The target is an NTF2 domain-containing protein.

Target sequence: MSNPTKDIQAELATKAADIFVESFYEALNKPNLRSTITSFYIKPSALAPAEASITINGNILPTPSAFQETFENKIGKTLYEAQAYDAHVINSNYNIGVEESKLGPDKDGKKISIAIMVSGQVKYTSKNGDEGEERGFMENFVLVPNVEARNPKAPKGIKKWLIQSQIFRLVL

Starting nanobody, numbered sequentially along the chain: QLQLVESGGGLVQAGGSMRLSCAASGTGSVGRMGWHRQAPGKQRELVAKILDDYITYDDSVKGRFTISRDNTKNTVYLQMNSLKVEDTAVYYCAARTYGSFRSMYWGQGTQVTVSS

A model of the two together, with the target as the first chain:
Amino acid sequence: MSNPTKDIQAELATKAADIFVESFYEALNKPNLRSTITSFYIKPSALAPAEASITINGNILPTPSAFQETFENKIGKTLYEAQAYDAHVINSNYNIGVEESKLGPDKDGKKISIAIMVSGQVKYTSKNGDEGEERGFMENFVLVPNVEARNPKAPKGIKKWLIQSQIFRLVL
Amino acid sequence: QLQLVESGGGLVQAGGSMRLSCAASGTGSVGRMGWHRQAPGKQRELVAKILDDYITYDDSVKGRFTISRDNTKNTVYLQMNSLKVEDTAVYYCAARTYGSFRSMYWGQGTQVTVSS
């Protein structure tokens, strides 16, 4: 028989991925949302000092801010269409960034990390509005829980899942 | 497979209010729900969408329209206030199940006509 905790975690991973894919690519596509791109990524802290790992077509970007700047500084238009995704749990006991006094069993199945593979198309349009190239893409993410969302005083609408790693490539 | 049934359309004077509702039924867990509209001679465009806490409005309706959802009934609502003649369109409910492929299901549409 299936493990009920694993079934709950798998369902949570799929739901988290659906919300993430909807919101992340919208933020990339809409100029008025591009200032929010860094909010999708983990923040270094004393308990978890590492930056998010970001690789775009083999080029390593040092920070989420560097990634956001590539969209804020572009003159032309880039439009993503995420057509499919696959999501699964890769760590069912995730506790990175949690104070030792707050370590404990996962009461609600949210102490997981999630692997997401997204595929779709991206269209590039020049600033003149000329017809642009449309290319396939594949993008891999690892999402981790936002520890600050566990705070009872966390703002309403706080993101519950954050990007720890991101690998994007155009499909040849 | 989802079936979507809209209700609540009709004729209303400019400045008035109207509420649309849409119930989803069928197999699968309902994910994103929302409303699109198509005015005569125009392409269908997003009005509002809701997925858990993630809500988006088209700029032309912000502050006037409110989307909400009852997850226990898989029903989405669109409260439309301060209606303008430009809001006249066929309004379509849209929904997607959770899953690996991002396919949309559509309702039959309901006419909203705003008279001056």

Every structure described here, and every gain, loss or tie in binding, is a computational estimate rather than a measurement.

Is the binder swap R96→E predicted to hurt binding compared with the starting design, which serves as the reference?

Result: Yes, predicted binding suffers badly, and the reference stays. In CDR3, R96 forms a salt bridge with E22 on a target helix, whereas the mutant cannot be placed reliably on the target. Reversing the charge probably turns an attraction into a repulsion.

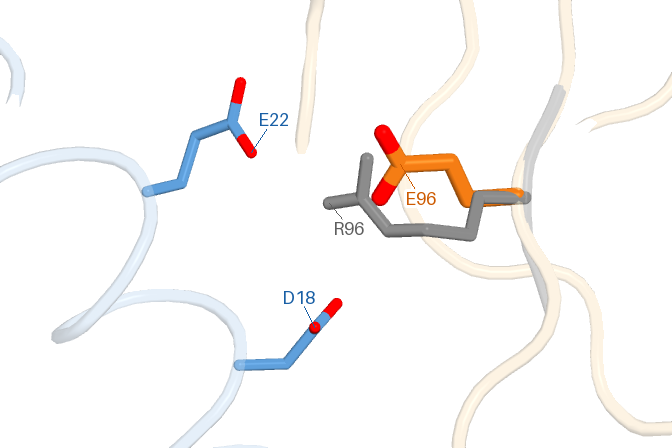
R96→E laid onto the reference pose, with the old side chain gray, the new one orange and target D18 and E22 blue. The close-ups each come from a single predicted structure, whose polar contacts are dashed; the discussion ignores those that don't recur across predictions.

Does S103→N improve modelled recognition of the target?

Result: Yes, modelled recognition improves, and this mutant becomes the reference. Neither residue makes a lasting target contact from this CDR3 position. Nearby, binder F101 now packs against target V21, A82 and Q83. Binder L51 loses target D18, and binder R102 loses its salt bridge to target E22 and its hydrogen bond to the A82 backbone. The benefit may be indirect, through a change in how the loop sits.

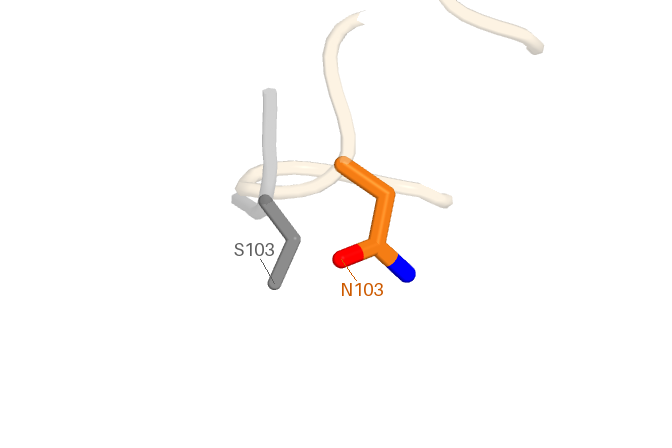
S103→N, with no target residue near enough to be drawn.

Is R32→L positive, negative or null for predicted affinity?

Result: Positive, by the prediction, and the swap is carried forward. In CDR1, R32 forms a salt bridge with target E22, which the leucine only grazes. The contacts do not explain the gain, though binder K49 and R96 already pair with E22, so another positive charge may be dispensable.

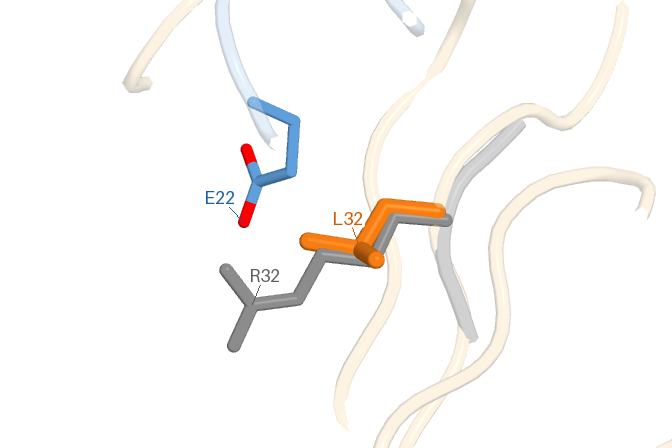
R32→L beside target E22.

Does G99→S damage the modelled interface?

Result: Yes, binding is expected to suffer greatly, so the reference keeps G99. This CDR3 glycine lightly brushes target T14, D18 and Y85, while serine holds no stable contact. Binder D52 also loses a salt bridge to target K160, although binder L51 regains target D18. The loop may accommodate serine poorly in this particular design, but the contacts give no clear cause.

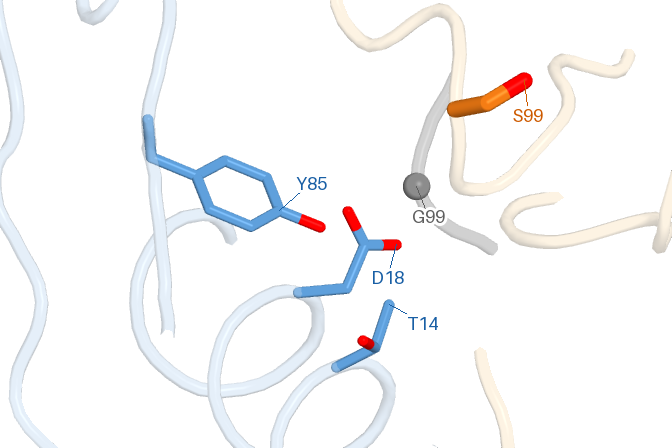
G99→S with target T14, D18 and Y85.

How do S29→N, L32→W, D52→G and F101→L together affect the computed favourability of binding?

Result: Computed favourability drops sharply, and the set is discarded. In CDR1, N29 loses the serine's faint contact with target K15, while W32, unlike the leucine, packs against target E22 and hydrogen bonds to it and D18. In CDR2, G52 gives up packing with target I19 and the salt bridge to K160. In CDR3, L101 keeps the phenylalanine's partners and adds a backbone hydrogen bond with target Q83.

Some packing is gained elsewhere, but binder L51 and Y54 both come off target E22, and Y54 also leaves target S23. The bulky tryptophan may displace them, though no single swap can be blamed.

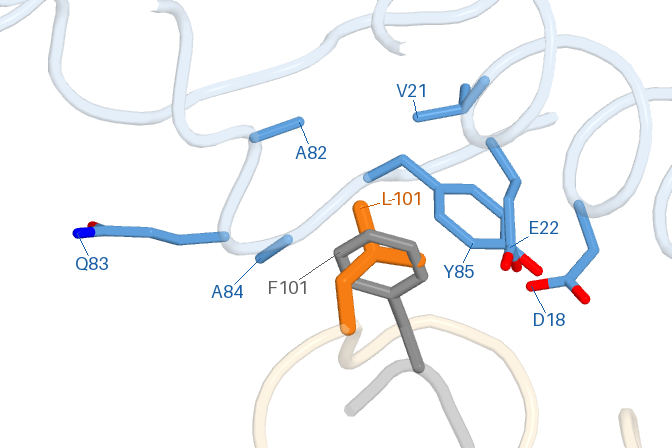
F101→L with target D18, V21, E22 and A82 through Y85.

Would combining K49→N, Y54→Q, Y98→N and F101→A be expected to hurt binding?

Result: Yes, expected binding is far poorer, and the reference is unchanged. In its CDR2, K49 pairs with target E22 and E26, and Y54 contacts target E22, S23 and E26. In its CDR3, Y98 lies against target K15 and D18, and F101 covers target V21, A82, Q83 and Y85. The mutant has no dependable bound structure. Removing a charge and three aromatic rings probably strips away too much of the interface, but their separate costs are unknown.

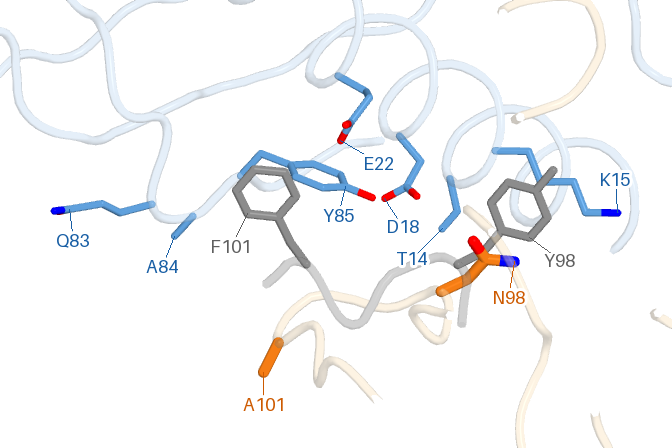
F101→A and Y98→N laid onto the reference pose, near target K15, D18, Q83 and Y85.

Do D52→G, T56→L, G99→A and F101→L together confer better predicted recognition?

Result: Yes, predicted recognition improves, and all four swaps enter the reference. In CDR2, G52 loses the salt bridge to target K160 and only skims I19. Binder L56 packs against target E26 and L33, where threonine merely brushed E26 and K30. In CDR3, A99 replaces glycine's faint contacts with a backbone hydrogen bond to target D18 and packing against Y85. Binder L101 adds target A84 to the patch that phenylalanine covered.

Elsewhere, binder L32 and L51 settle against target E22 and D18 respectively, and framework D59 hydrogen bonds to target N32. Binder Y54 loses its hydrogen bond to target E26, and binder R102 its salt bridge to target E81. Closer nonpolar packing plausibly outweighs these losses, though this mutant alone cannot apportion the credit.

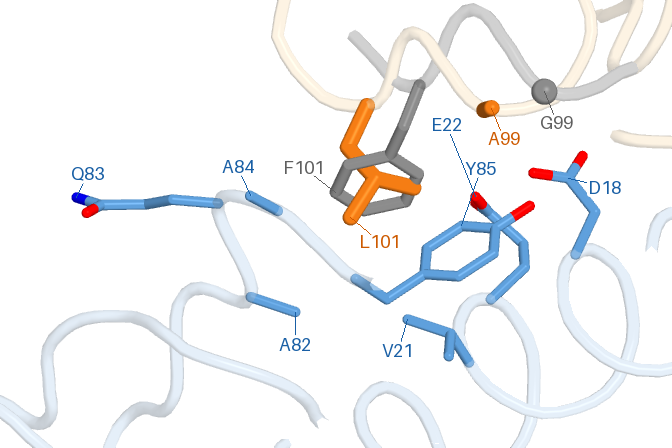
F101→L and G99→A with target D18, V21, E22 and A82 through Y85.

How does R96→G rate for computed affinity: positive, negative or null?

Result: Strongly negative, as computed, so R96 stays. In the reference, this arginine bridges to both target D18 and E22, while glycine has no side chain to reach either. Other losses include binder Y98's packing against target K15 and binder A99's hydrogen bond to D18. The arginine therefore seems to steady CDR3 as well as supply charge.

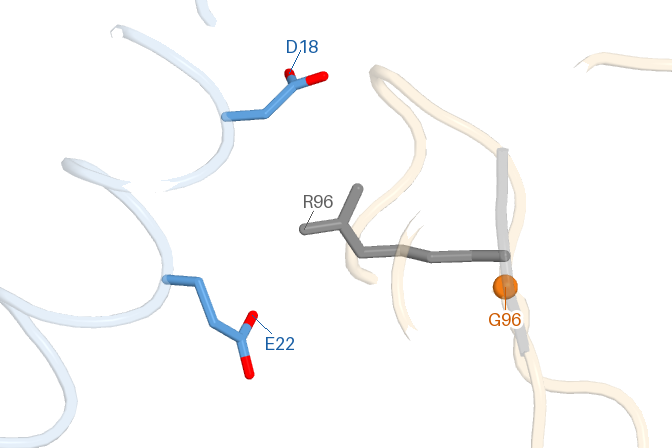
R96→G with target D18 and E22.

Can you tell whether L32→P damages the predicted interface?

Result: Yes, predicted binding suffers, and the reference keeps L32. Both residues pack against target E22 from CDR1, so the differences lie elsewhere. Binder R96, Y98 and D59 lose their links to target D18, K15 and N32 respectively, while binder Y54 gains a hydrogen bond to target E26 and binder R102 engages target E81. Proline's constrained backbone may shift the neighbouring loops.

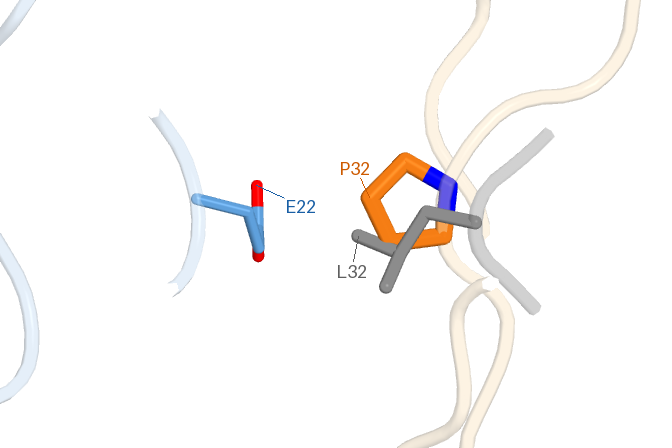
L32→P beside target E22.

What does L101→F do to the modelled favourability of binding?

Result: Modelled favourability goes down, and L101 is retained. Both CDR3 side chains touch target V21 and the strand from A82 to Y85, so the contacts do not explain the difference. This reversal does isolate leucine as the preferred residue in the current reference, perhaps because it fits the patch more easily than a rigid ring.

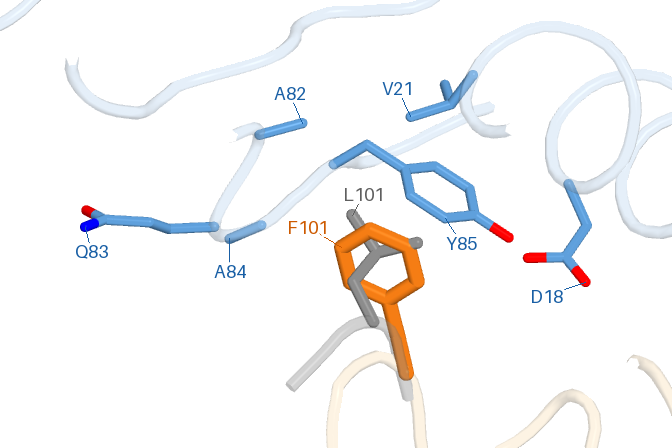
L101→F with target D18, V21 and A82 through Y85.

Before R96→K goes on an order sheet, is it predicted to hurt binding?

Result: Yes, predicted binding suffers severely, and the swap is dropped. Lysine keeps the salt bridge to target E22 but not the one to D18. Binder A99 also loses its hydrogen bond to D18, and binder L101 leaves target V21. Positive charge alone appears insufficient: arginine's broad guanidinium group can probably span the two acids in a way that lysine's amine cannot.

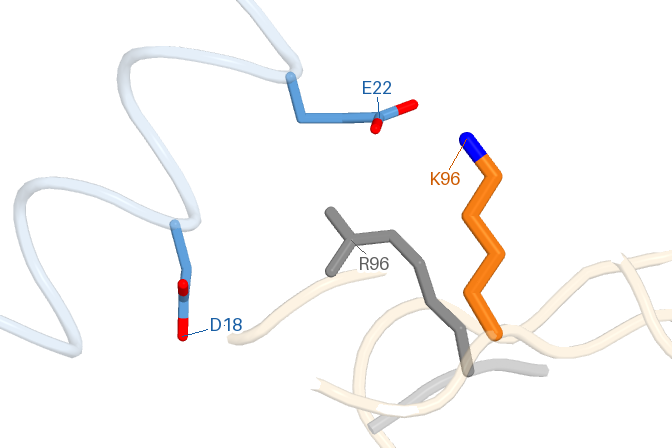
R96→K with target D18 and E22.

Does Y54→F give better computed recognition of the target?

Result: No, computed recognition is about the same, and the reference keeps Y54. Both CDR2 rings rest against target E22 and S23. Phenylalanine adds packing with target E26, while binder L56 loses target L33. The tie suggests that the tyrosine hydroxyl contributes little here.

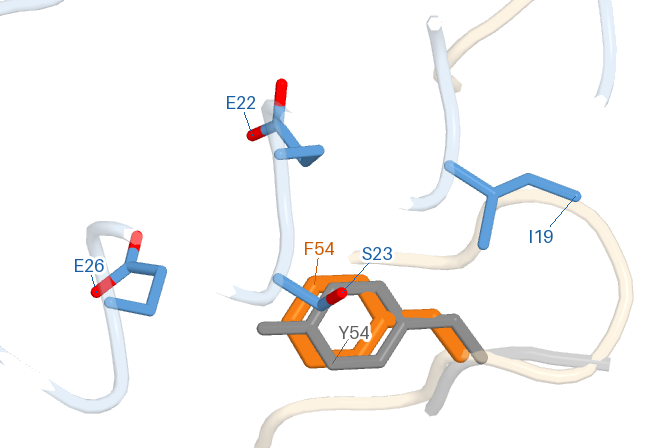
Y54→F with target I19, E22, S23 and E26.

Would you rate A99→S positive, negative or null for expected affinity?

Result: Null, most likely, with little change in expected affinity, so A99 remains. Serine preserves the backbone hydrogen bond to target D18 and the packing against Y85, and adds a backbone hydrogen bond to Y85 without evident benefit. Since serine fares much worse than glycine in an earlier reference, tolerance at this CDR3 position seems to depend on the surrounding design.

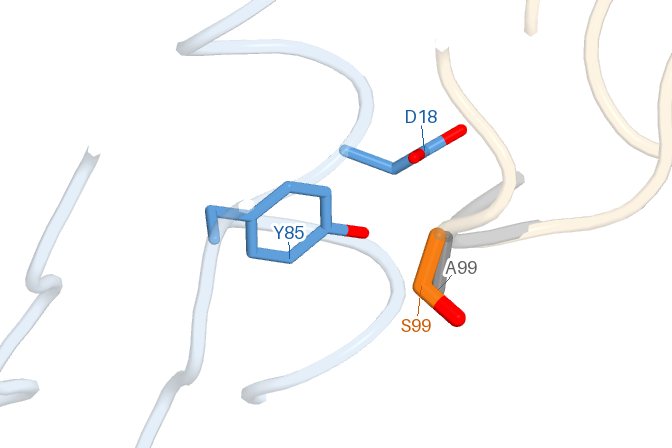
A99→S with target D18 and Y85.

Does the combination of L51→D, D53→R, L56→I and R102→V damage the modelled interface?

Result: Yes, modelled binding suffers heavily, and none of the swaps is kept. In the reference's CDR2, L51 sits against target D18, I19 and E22, D53 pairs with target K160, and L56 meets target E26 and L33. In CDR3, R102 leans on target Q83. No trustworthy binding arrangement emerges for the mutant. An aspartate among acids and an arginine facing lysine could both be repelled, but the swaps are not tested separately.

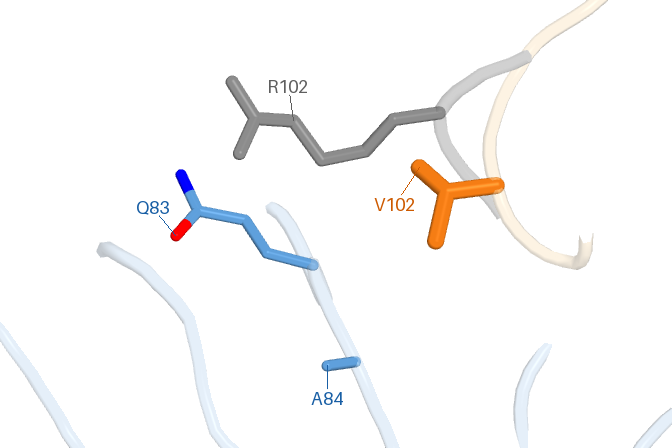
R102→V laid onto the reference pose, with target Q83 and A84.

How is the predicted favourability of binding affected by Y54→N?

Result: It is predicted to fall steeply, and the reference stands. Tyrosine packs against target E22 and S23, whereas asparagine only grazes I19 and S23. CDR3 gains backbone hydrogen bonds to target Q83 and Y85 and packing with T14, but binder L56, D59 and A99 lose their links to target L33, N32 and D18 respectively. A small polar group probably cannot replace the ring's broad contact with the helix.

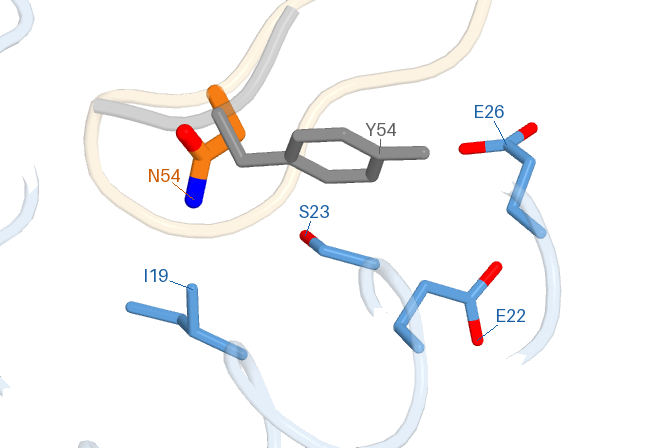
Y54→N with target I19, E22, S23 and E26.

Should Y54→S be expected to hurt binding to the target?

Result: Yes, binding is expected to be far weaker, and Y54 stays. The ring that lies against target E22 and S23 is gone, and the mutant's position on the target is uncertain. With phenylalanine tolerated and both asparagine and serine costly, this site appears to need aromatic bulk more than a hydrogen-bonding group.

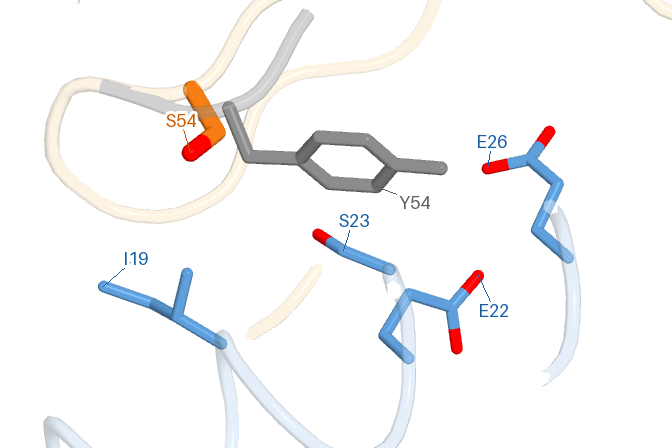
Y54→S laid onto the reference pose, with target I19, E22, S23 and E26.

The best design overall carries R32→L, D52→G, T56→L, G99→A, F101→L and S103→N. It is predicted to bind far better than the start, with a confidently modelled interface.

Final sequence: QLQLVESGGGLVQAGGSMRLSCAASGTGSVGLMGWHRQAPGKQRELVAKILGDYILYDDSVKGRFTISRDNTKNTVYLQMNSLKVEDTAVYYCAARTYASLRNMYWGQGTQVTVSS

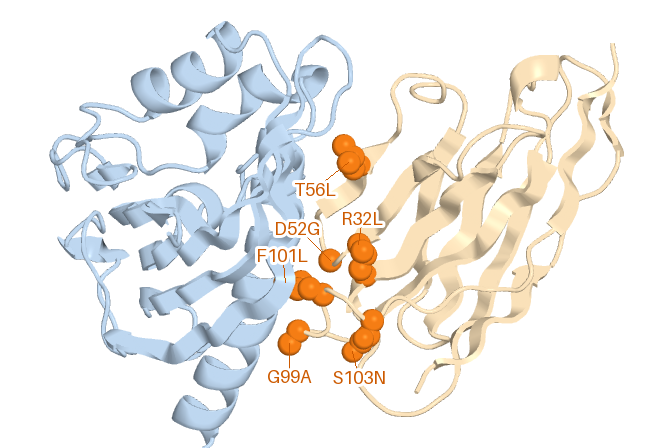
The final complex, with the target pale blue, the binder pale orange and side chains that differ from the start shown as orange spheres.

The predictions favour a binder that meets the target's acidic helix with well-placed positive charges and surrounds them with packing. The clearest preferences are arginine at binder position 96, spanning target D18 and E22, and an aromatic ring at 54, against target E22 and S23. Leucine is favoured over phenylalanine at binder position 101, where it covers target V21 and the A82 to Y85 strand, and over arginine or proline at binder position 32. Asparagine at binder position 103 helps without a steady contact of its own.

Other binder residues support the modelled interface, though their individual worth is not isolated. K49 pairs with target E22 and E26, and D53 with target K160, while binder L51, L56, Y98 and the small A99 supply packing.

The predictions disfavour replacing binder R96, even with lysine, placing a small polar residue at 54, or putting proline at 32. They also weigh against removing several packing side chains and charge pairs at once, and they do not reliably reward an extra hydrogen bond or salt bridge.